Client: This site on the bacterial small ribosomal subunit protein uS9 sets a glutamate-rich loop beside helices bearing both hydrophobic and basic side chains. How can an antibody Fv cover the nonpolar surface while finding partners for the charges?

The target sequence is: MKEVIDTVGRRKTSVARAFLTPGKGTVTVNKRPVEEYFKDEFKRQQALRPLTLCEKAEEFDVKINVQGGGLSGQSGAVSLAIARALTESDEALRAVLRTERLLTRDPRMVERKKFGRKKARKRFQFSKR

The starting Fv is: VH: QVQLQESGPGLVKPSETLSLTCTVSGFSLNYKALHWVRQAPGKGLEWLGVILGDGYPNYNTPFTSRLTISVDTSKNQFSLKLSSVTAADTAVYYCARGHDNAFGHWGQGTLVTVSS VL: EIVLTQSPDFQSVTPKEKVTITCRASQSISKLFHWYQQKPDQSPKLLIKHVTELLSGIPSRFSGSGSGTDFTLTINSLEAEDAATYYCQQRDGLLYTFGQGTKLEIK

The predicted pose of the binder on its target:
């Protein structure tokens, strides 16, 4: 029996609803491939971070409906929705997701640590090389 | 189909940096967890670290000051650098691809000897 | 930090017999727990993921069980080709750890 896992994530004014089913790693956002919807690699990686952190990027097909706010807020809302869906699929993943604060609506803890390190944040992006 | 292969020097002098490359084929590096594991002669497996699909590494605690794992997607490679090596770092080094939080695919391993 | 302790370290076994290898965690862990087989001069091979899930191509004589702190790999009817070293492995948070290994030899 296959179950569809249906969760919601919010960030600022953005609301995302994620539907997880067993699959091969297809991710769509508002009926478009995730690469088309989140063209910015950083926002796309942020949105998919729960899947990559939990090593589930090839185990589920994910359909996402998102609305409200801009792409930055939507990326965070999608991330939270996916993280909650993964936790419902496998409770063992909760601890992994919590370590990176992917189950909380407020990521400001990371911003405090990088205060005065704007260049360090930009250097993290070069890891795309 | 999926292949990983380690390469690098087999002999490294104490205090120098051990540098290895894992070349992959049959899969995209995007969104994958890429690990290094080692095995000292006659001993068990020791996890060294990972570079996760988001591009950030996580290292086993004893290695946080000496280990760097990085990825070069244009070459289908990821690498390991271990600084300030001693004889205790003599081991077979494996690269591995993470799958479902396990290590599903392994390279064949390469022996690195640290000797003066 | 999680420590995985396997038992026994070494076992000499007769073909056709049932073999049990245990792995004990220093504290309760999740089902992100796996078993590997390593033959001499070969890379490790994933046998069982998530405590009980046999990988494709792994003989049905292999099975896994357990939860919390105690996990078991069972070989119901040992074959000569099963002589190898077996490792357990788990993930907790961002850290991955292996047990010290159990070597099986054929009598």
């Amino acid at each position: 029996m296959k179950e569809v896992i249906d969760t919601v994530g919010r960030r600022k004014t953005s609301v995302a609803r994620a539907f997880l089913t067993p699959g091969k790693g297809t991710v769509t956002v508002n009926k478009r491939p995730v690469e088309e919807y989140f063209k910015d690699e950083f926002k796309r990686q942020q949105a998919l971070r729960p899947l990559t952190l939990c090593e589930k990027a090839e185990e589920f097909d994910v359909k996402i409906n998102v609305q409200g706010g801009g792409l930055s807020g939507q990326s965070g809302a999608v991330s939270l929705a996916i993280a909650r869906a993964l936790t419902e699929s496998d409770e063992a993943l909760r601890a992994v997701l919590r370590t990176e604060r992917l189950l909380t609506r407020d990521p400001r803890m990371v911003e405090r640590k990088k205060f005065g390190r704007k260049k360090a944040r930009k250097r993290f992006q070069f890891s795309k090389r | 189909q999926v292949q990983l292969q380690e390469s690098g020097p087999g002999l490294v002098k104490p205090s120098e940096t051990l540098s290895l490359t894992c070349t992959v084929s049959g899969f995209s590096l995007n969104y994958k967890a890429l690990h290094w594991v080692r095995q000292a002669p006659g001993k068990g497996l020791e996890w060294l670290g990972v570079i996760l699909g988001d591009g950030y590494p996580n290292y086993n605690t004893p290695f946080t000051s000496r280990l760097t794992i990085s990825v070069d997607t244009s070459k289908n490679q990821f690498s390991l650098k271990l600084s300030s090596v001693t004889a205790a770092d003599t081991a077979v080094y494996y690269c591995a691809r993470g799958h479902d939080n396990a290590f599903g695919h392994w390279g064949q391993g390469t022996l690195v000897t640290v000797s003066s | 930090e999680i420590v995985l302790t396997q038992s026994p370290d070494f076992q000499s076994v007769t073909p056709k017999e049932k073999v049990t290898i245990t792995c004990r965690a220093s504290q309760s862990i999740s089902k992100l727990f796996h078993w590997y087989q390593q033959k001499p001069d070969q890379s490790p091979k994933l046998l069982i993921k998530h405590v009980t899930e046999l990988l494709s191509g792994i003989p049905s004589r292999f099975s896994g069980s357990g939860s919390g702190t105690d996990f078991t790999l069972t070989i119901n009817s040992l074959e000569a080709e099963d002589a190898a070293t077996y490792y357990c492995q788990q993930r907790d948070g961002l850290l991955y750890t292996f047990g010290q290994g159990t070597k099986l030899e054929i009598k």

Consultant: The structures and the direction of each binding change are computed, with no measurement to confirm them. Numbering is sequential along each chain and follows no antibody scheme. Each mutant is made from, and compared with, the best design so far, called the template.

Client: What is the net effect of light-chain L32V on binding?

Consultant: A predicted loss. Leucine rests against target A92 and L93, whereas valine only grazes A92, so it is probably too short for this hydrophobic patch. The salt bridge from heavy-chain D54 to target R49 also disappears.

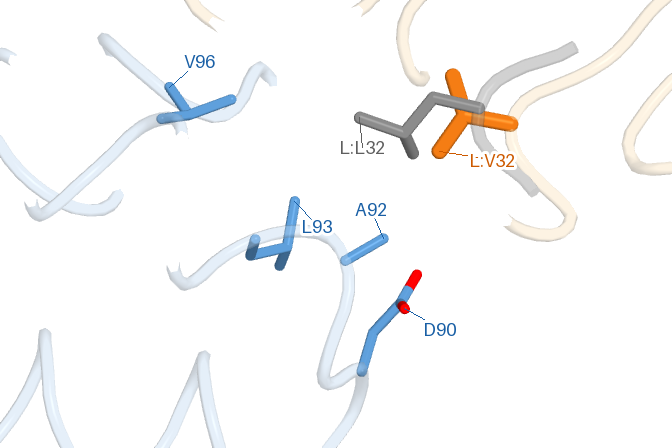
Light-chain L32V, with the old side chain gray, the new one orange, and target D90, A92, L93 and V96 blue. Each close-up shows one of several predicted models, with close polar atoms joined by dashes; the discussion ignores those that don't recur across predictions.

Client: How does heavy-chain K32F rank against the template?

Consultant: Above it in predicted binding, so it becomes the template. Lysine's salt bridge to target E58 goes, but phenylalanine lies against both A57 and E58. Heavy-chain L52 and Y56 also gain contacts with target T52 and E100, respectively. The added contacts seem to outweigh the charge pair.

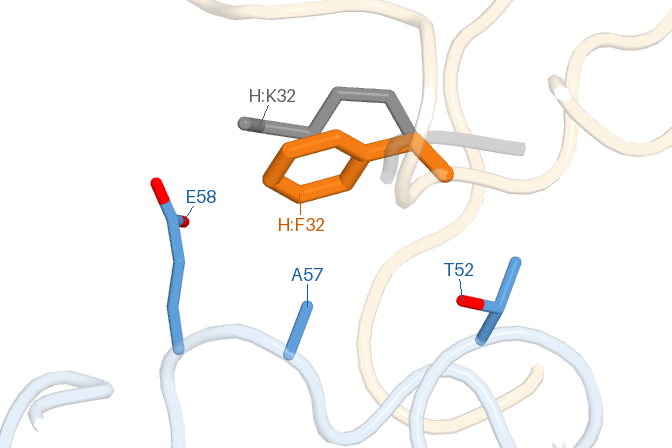
Heavy-chain K32F with target T52, A57 and E58.

Client: Does heavy-chain H99Y/A102Y with light-chain S30L undermine what the template does well?

Consultant: Yes, predicted binding falls sharply. In the template, the heavy-chain H99 backbone hydrogen-bonds to target E55, heavy-chain A102 brushes that glutamate, and light-chain S30 meets target A92. The mutant cannot be placed reliably. Crowding is plausible, but no single substitution can be blamed.

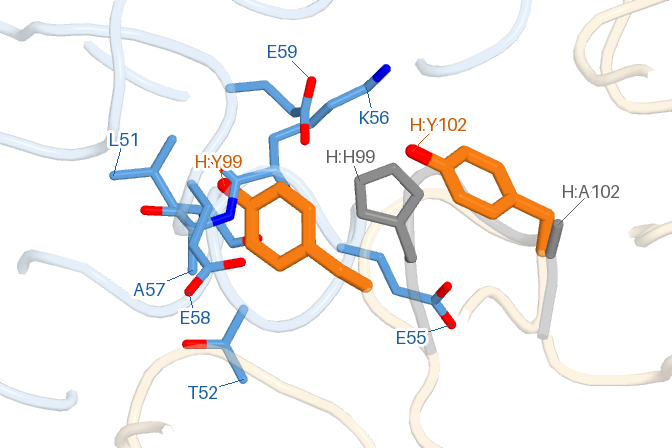
Heavy-chain H99Y/A102Y overlaid on the template's pose, near target E55, K56 and E59.

Client: What does heavy-chain Y31R with light-chain K31Q do to binding overall?

Consultant: It brings a predicted gain, and both substitutions carry forward. Tyrosine's contacts with target R44 and L48 give way to a salt bridge with E35 and hydrogen bonds with the G25 backbone and T52. The light-chain glutamine loses lysine's faint touch on target A92. Either substitution could be responsible.

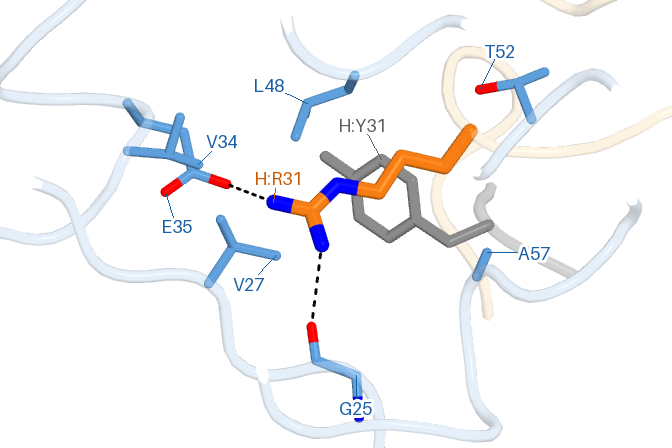
Heavy-chain Y31R with target G25, E35, L48 and T52.

Client: Where does heavy-chain N58Y stand relative to the template?

Consultant: Far below it in predicted binding. The asparagine has no stable contact with the target, and the mutant has no dependable pose, so the contacts leave this unexplained.

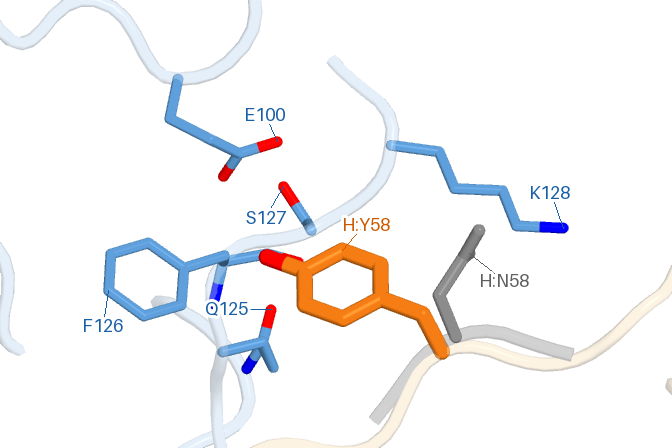
Heavy-chain N58Y overlaid on the template's pose, near target E100, Q125 and F126.

Client: Does heavy-chain A33K compromise the template's binding?

Consultant: Yes, severely, by prediction. Alanine sits against target E55, and lysine additionally reaches T52 and L53. However, heavy-chain R31 loses its salt bridge to target E35, and heavy-chain L52 leaves target L53. Despite the nearby acid, lysine forms no salt bridge, and its length probably displaces its neighbours.

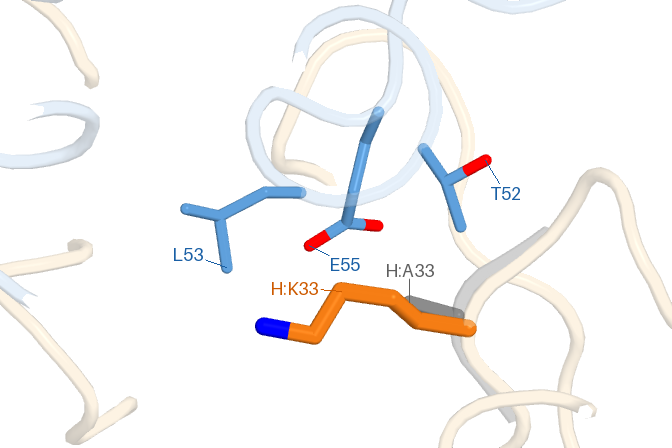
Heavy-chain A33K with target T52, L53 and E55.

Client: What is the net result of heavy-chain R31V/A33H/D100Y?

Consultant: A large predicted loss. The substitutions remove the charges that pair with target E35 and K56, and put a ring where alanine meets target E55. With no trustworthy pose for the mutant, their individual effects remain unclear.

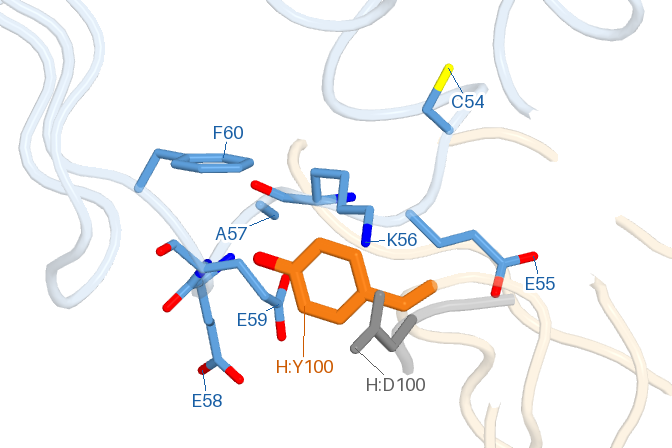
Heavy-chain D100Y overlaid on the template's pose, near target E55, K56 and E59.

Client: How does heavy-chain D100R alone rank?

Consultant: Far below the template in predicted binding. Aspartate pairs with target K56 while lying near the like-charged E59. Arginine pairs with E59 instead and keeps the backbone hydrogen bond to E55. Meanwhile, heavy-chain R31 loses its bonds to target E35 and T52, and heavy-chain N101 its bond to target C54. Switching partners apparently unsettles the wider network.

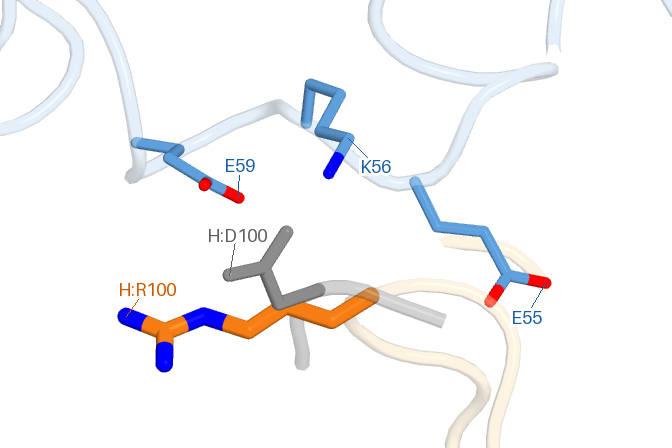
Heavy-chain D100R with target E55, K56 and E59.

Client: Does light-chain G93L undercut the template?

Consultant: No, predicted binding keeps pace, and the template stays. Glycine skims target V96 and T99, while leucine settles against A95 and T99. Light-chain L94 loses contact with target L53, which may offset that packing.

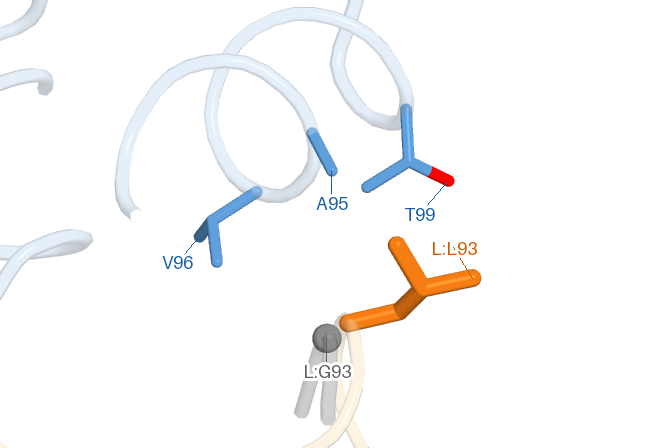
Light-chain G93L with target A95, V96 and T99.

Client: On balance, what comes of heavy-chain L52W/D54I with light-chain R91W?

Consultant: A steep drop in predicted binding. In the template, the leucine covers target T52 and L53, the aspartate pairs with target R49, and the arginine bonds to target E55 and the L53 backbone. No credible pose emerges for the mutant, perhaps because it adds two bulky rings while removing two salt bridges.

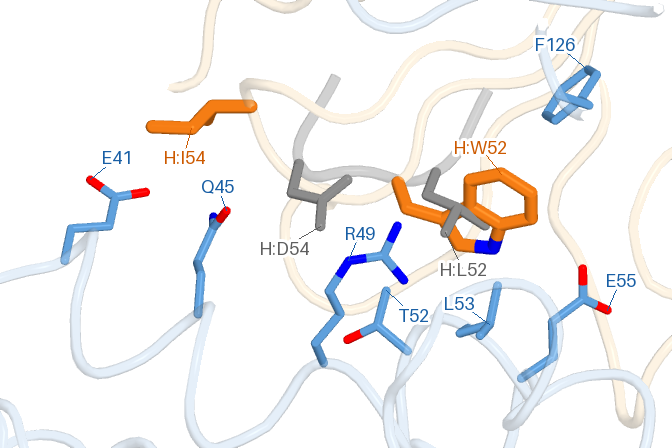
Heavy-chain L52W/D54I with target Q45, R49, T52 and L53.

Client: Where would you place heavy-chain R31Y/F32H/D54M?

Consultant: Above the template in predicted binding, so all three carry forward. The restored tyrosine gives up arginine's contacts to hydrogen-bond with target R44 and lean on Q45 and L48. Histidine keeps contact with target E58 but not A57, and methionine stays on target Q45 without aspartate's salt bridge to R49. The heavy-chain L52 backbone now bonds to target R49, possibly compensating. The credit cannot be divided.

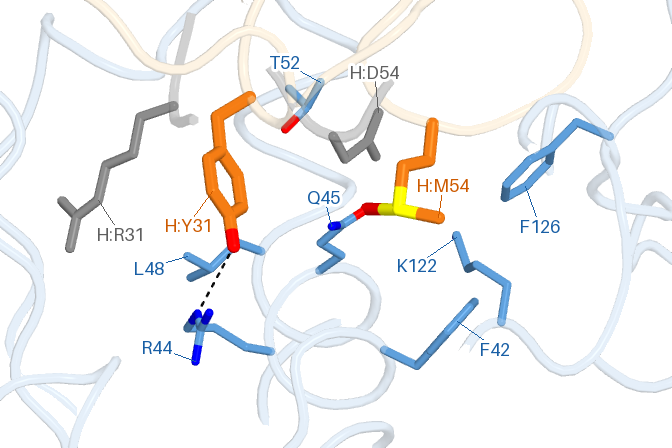
Heavy-chain R31Y/D54M with target R44, Q45 and L48.

Client: Does heavy-chain N30S/M54Y/D100H undermine this template?

Consultant: Yes, predicted binding is much weaker. Serine loses asparagine's hydrogen bond to target E41, while tyrosine extends from target Q45 to R49 and T52. Histidine hydrogen-bonds to target K56 and E59 but lacks aspartate's salt bridge to K56 and backbone bond to E55. Those losses may matter, given the D100R result.

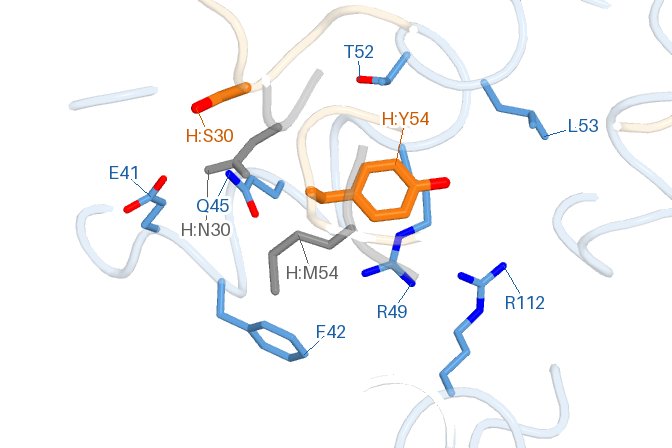
Heavy-chain N30S/M54Y with target E41, Q45, R49 and T52.

Client: What is the net effect of heavy-chain G98R/D100T with light-chain R91W?

Consultant: A large predicted loss. The salt bridges to target K56 and E55 are no longer possible, and a long arginine replaces a glycine that just reaches E55. Any of these might disturb the fit around the loop, but the mutant's pose is too uncertain to tell.

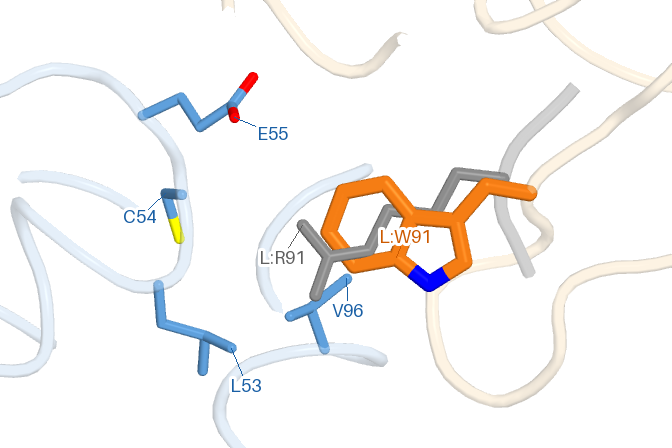
Light-chain R91W with target L53, C54, E55 and V96.

Client: How does heavy-chain R97Y compare with the template?

Consultant: It ranks lower in predicted binding. Arginine forms a salt bridge with target E58, which tyrosine scarcely reaches, so the positive charge probably helps here. Heavy-chain N30 also loses its hydrogen bond to target E41.

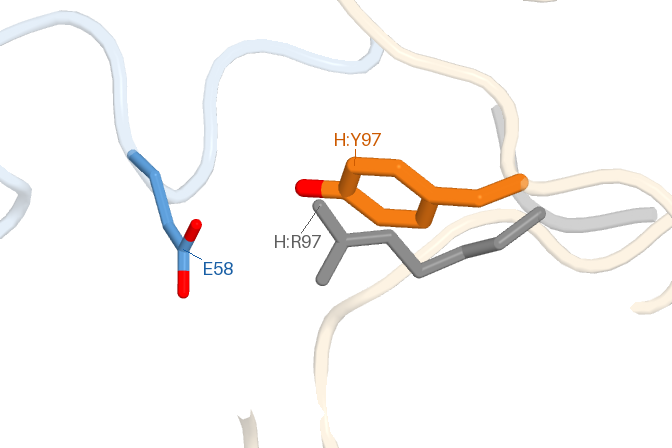
Heavy-chain R97Y with target E58.

Client: Does heavy-chain N30S alone weaken the template?

Consultant: No, predicted binding holds level, and the template keeps asparagine. Its hydrogen bond to target E41 and packing against Q45 dwindle to glancing contacts with serine, so they appear dispensable. This points toward the other two substitutions in the N30S/M54Y/D100H mutant.

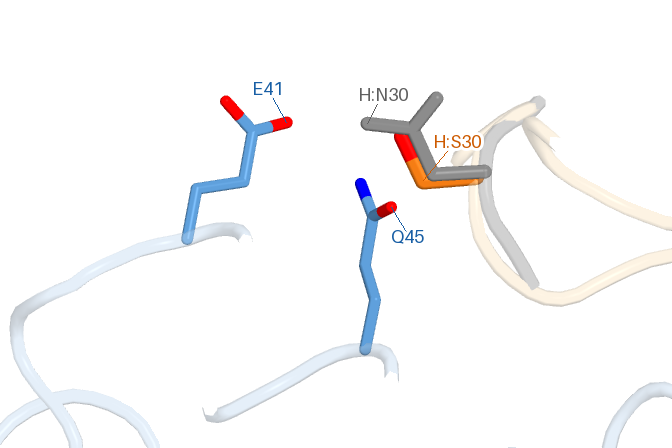
Heavy-chain N30S with target E41 and Q45.

Client: What is the overall effect of heavy-chain N101D with light-chain L94I?

Consultant: A major predicted loss. Aspartate forfeits asparagine's hydrogen bond to the target C54 backbone and brings a negative charge beside E55. Isoleucine meets target E100 in place of T99, and the pose shifts. Repulsion is a likely contributor, though neither substitution is isolated.

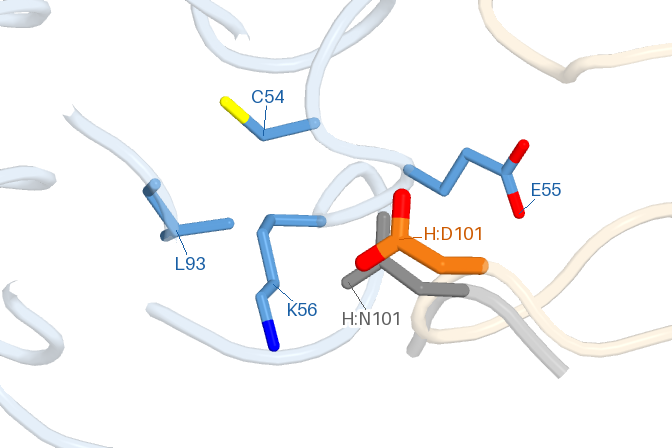
Heavy-chain N101D with target C54, E55, K56 and L93.

Client: How should heavy-chain G55W/Y59D be ranked?

Consultant: Below the template in predicted binding. Neither original residue holds a steady contact. Tryptophan now reaches target Q45 and K114, and aspartate pairs with target K119, but light-chain S30 and L32 lose contact with target A92 and L93, respectively. The new contacts may come at that patch's expense.

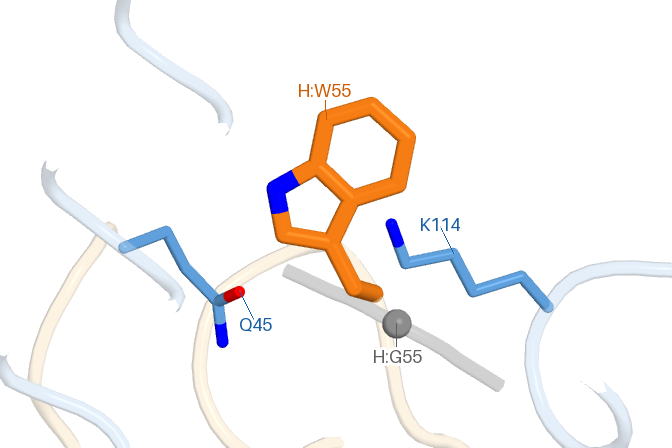
Heavy-chain G55W with target Q45 and K114, the template overlaid on the mutant's pose.

Client: Which design comes out best?

Consultant: The one carrying heavy-chain K32H/D54M and light-chain K31Q. It is predicted to bind far better than the starting Fv, with a confidently modelled interface.

Its sequence is: VH: QVQLQESGPGLVKPSETLSLTCTVSGFSLNYHALHWVRQAPGKGLEWLGVILGMGYPNYNTPFTSRLTISVDTSKNQFSLKLSSVTAADTAVYYCARGHDNAFGHWGQGTLVTVSS VL: EIVLTQSPDFQSVTPKEKVTITCRASQSISQLFHWYQQKPDQSPKLLIKHVTELLSGIPSRFSGSGSGTDFTLTINSLEAEDAATYYCQQRDGLLYTFGQGTKLEIK

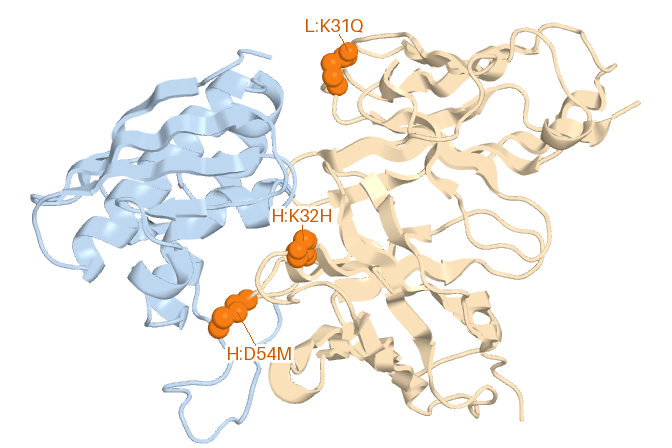
The whole final complex, with the target pale blue, the binder pale orange, and side chains that differ from the start as orange spheres.

Client: What does this target want from a binder?

Consultant: The predictions favor a polar network centred on target E55, supplied by light-chain R91 and Y96 and the backbone of heavy-chain H99, D100 and N101. Around it, they favor aspartate at heavy-chain 100 for target K56, arginine at heavy-chain 97 for target E58, and probably a neutral amide at heavy-chain 101.

On the flanks, they favor leucine's reach at light-chain 32 for target A92 and L93, and a ring at heavy-chain 32 against target E58. Heavy-chain Y31 and M54 suit the helix around target Q45, though the evidence comes from combined substitutions.

They argue against bulk at heavy-chain 33, tyrosine at heavy-chain 58, charge reversal at heavy-chain 100 and, less certainly, acids or large rings beside target E55. Extra contacts at the rim are no advantage in themselves when established ones are lost.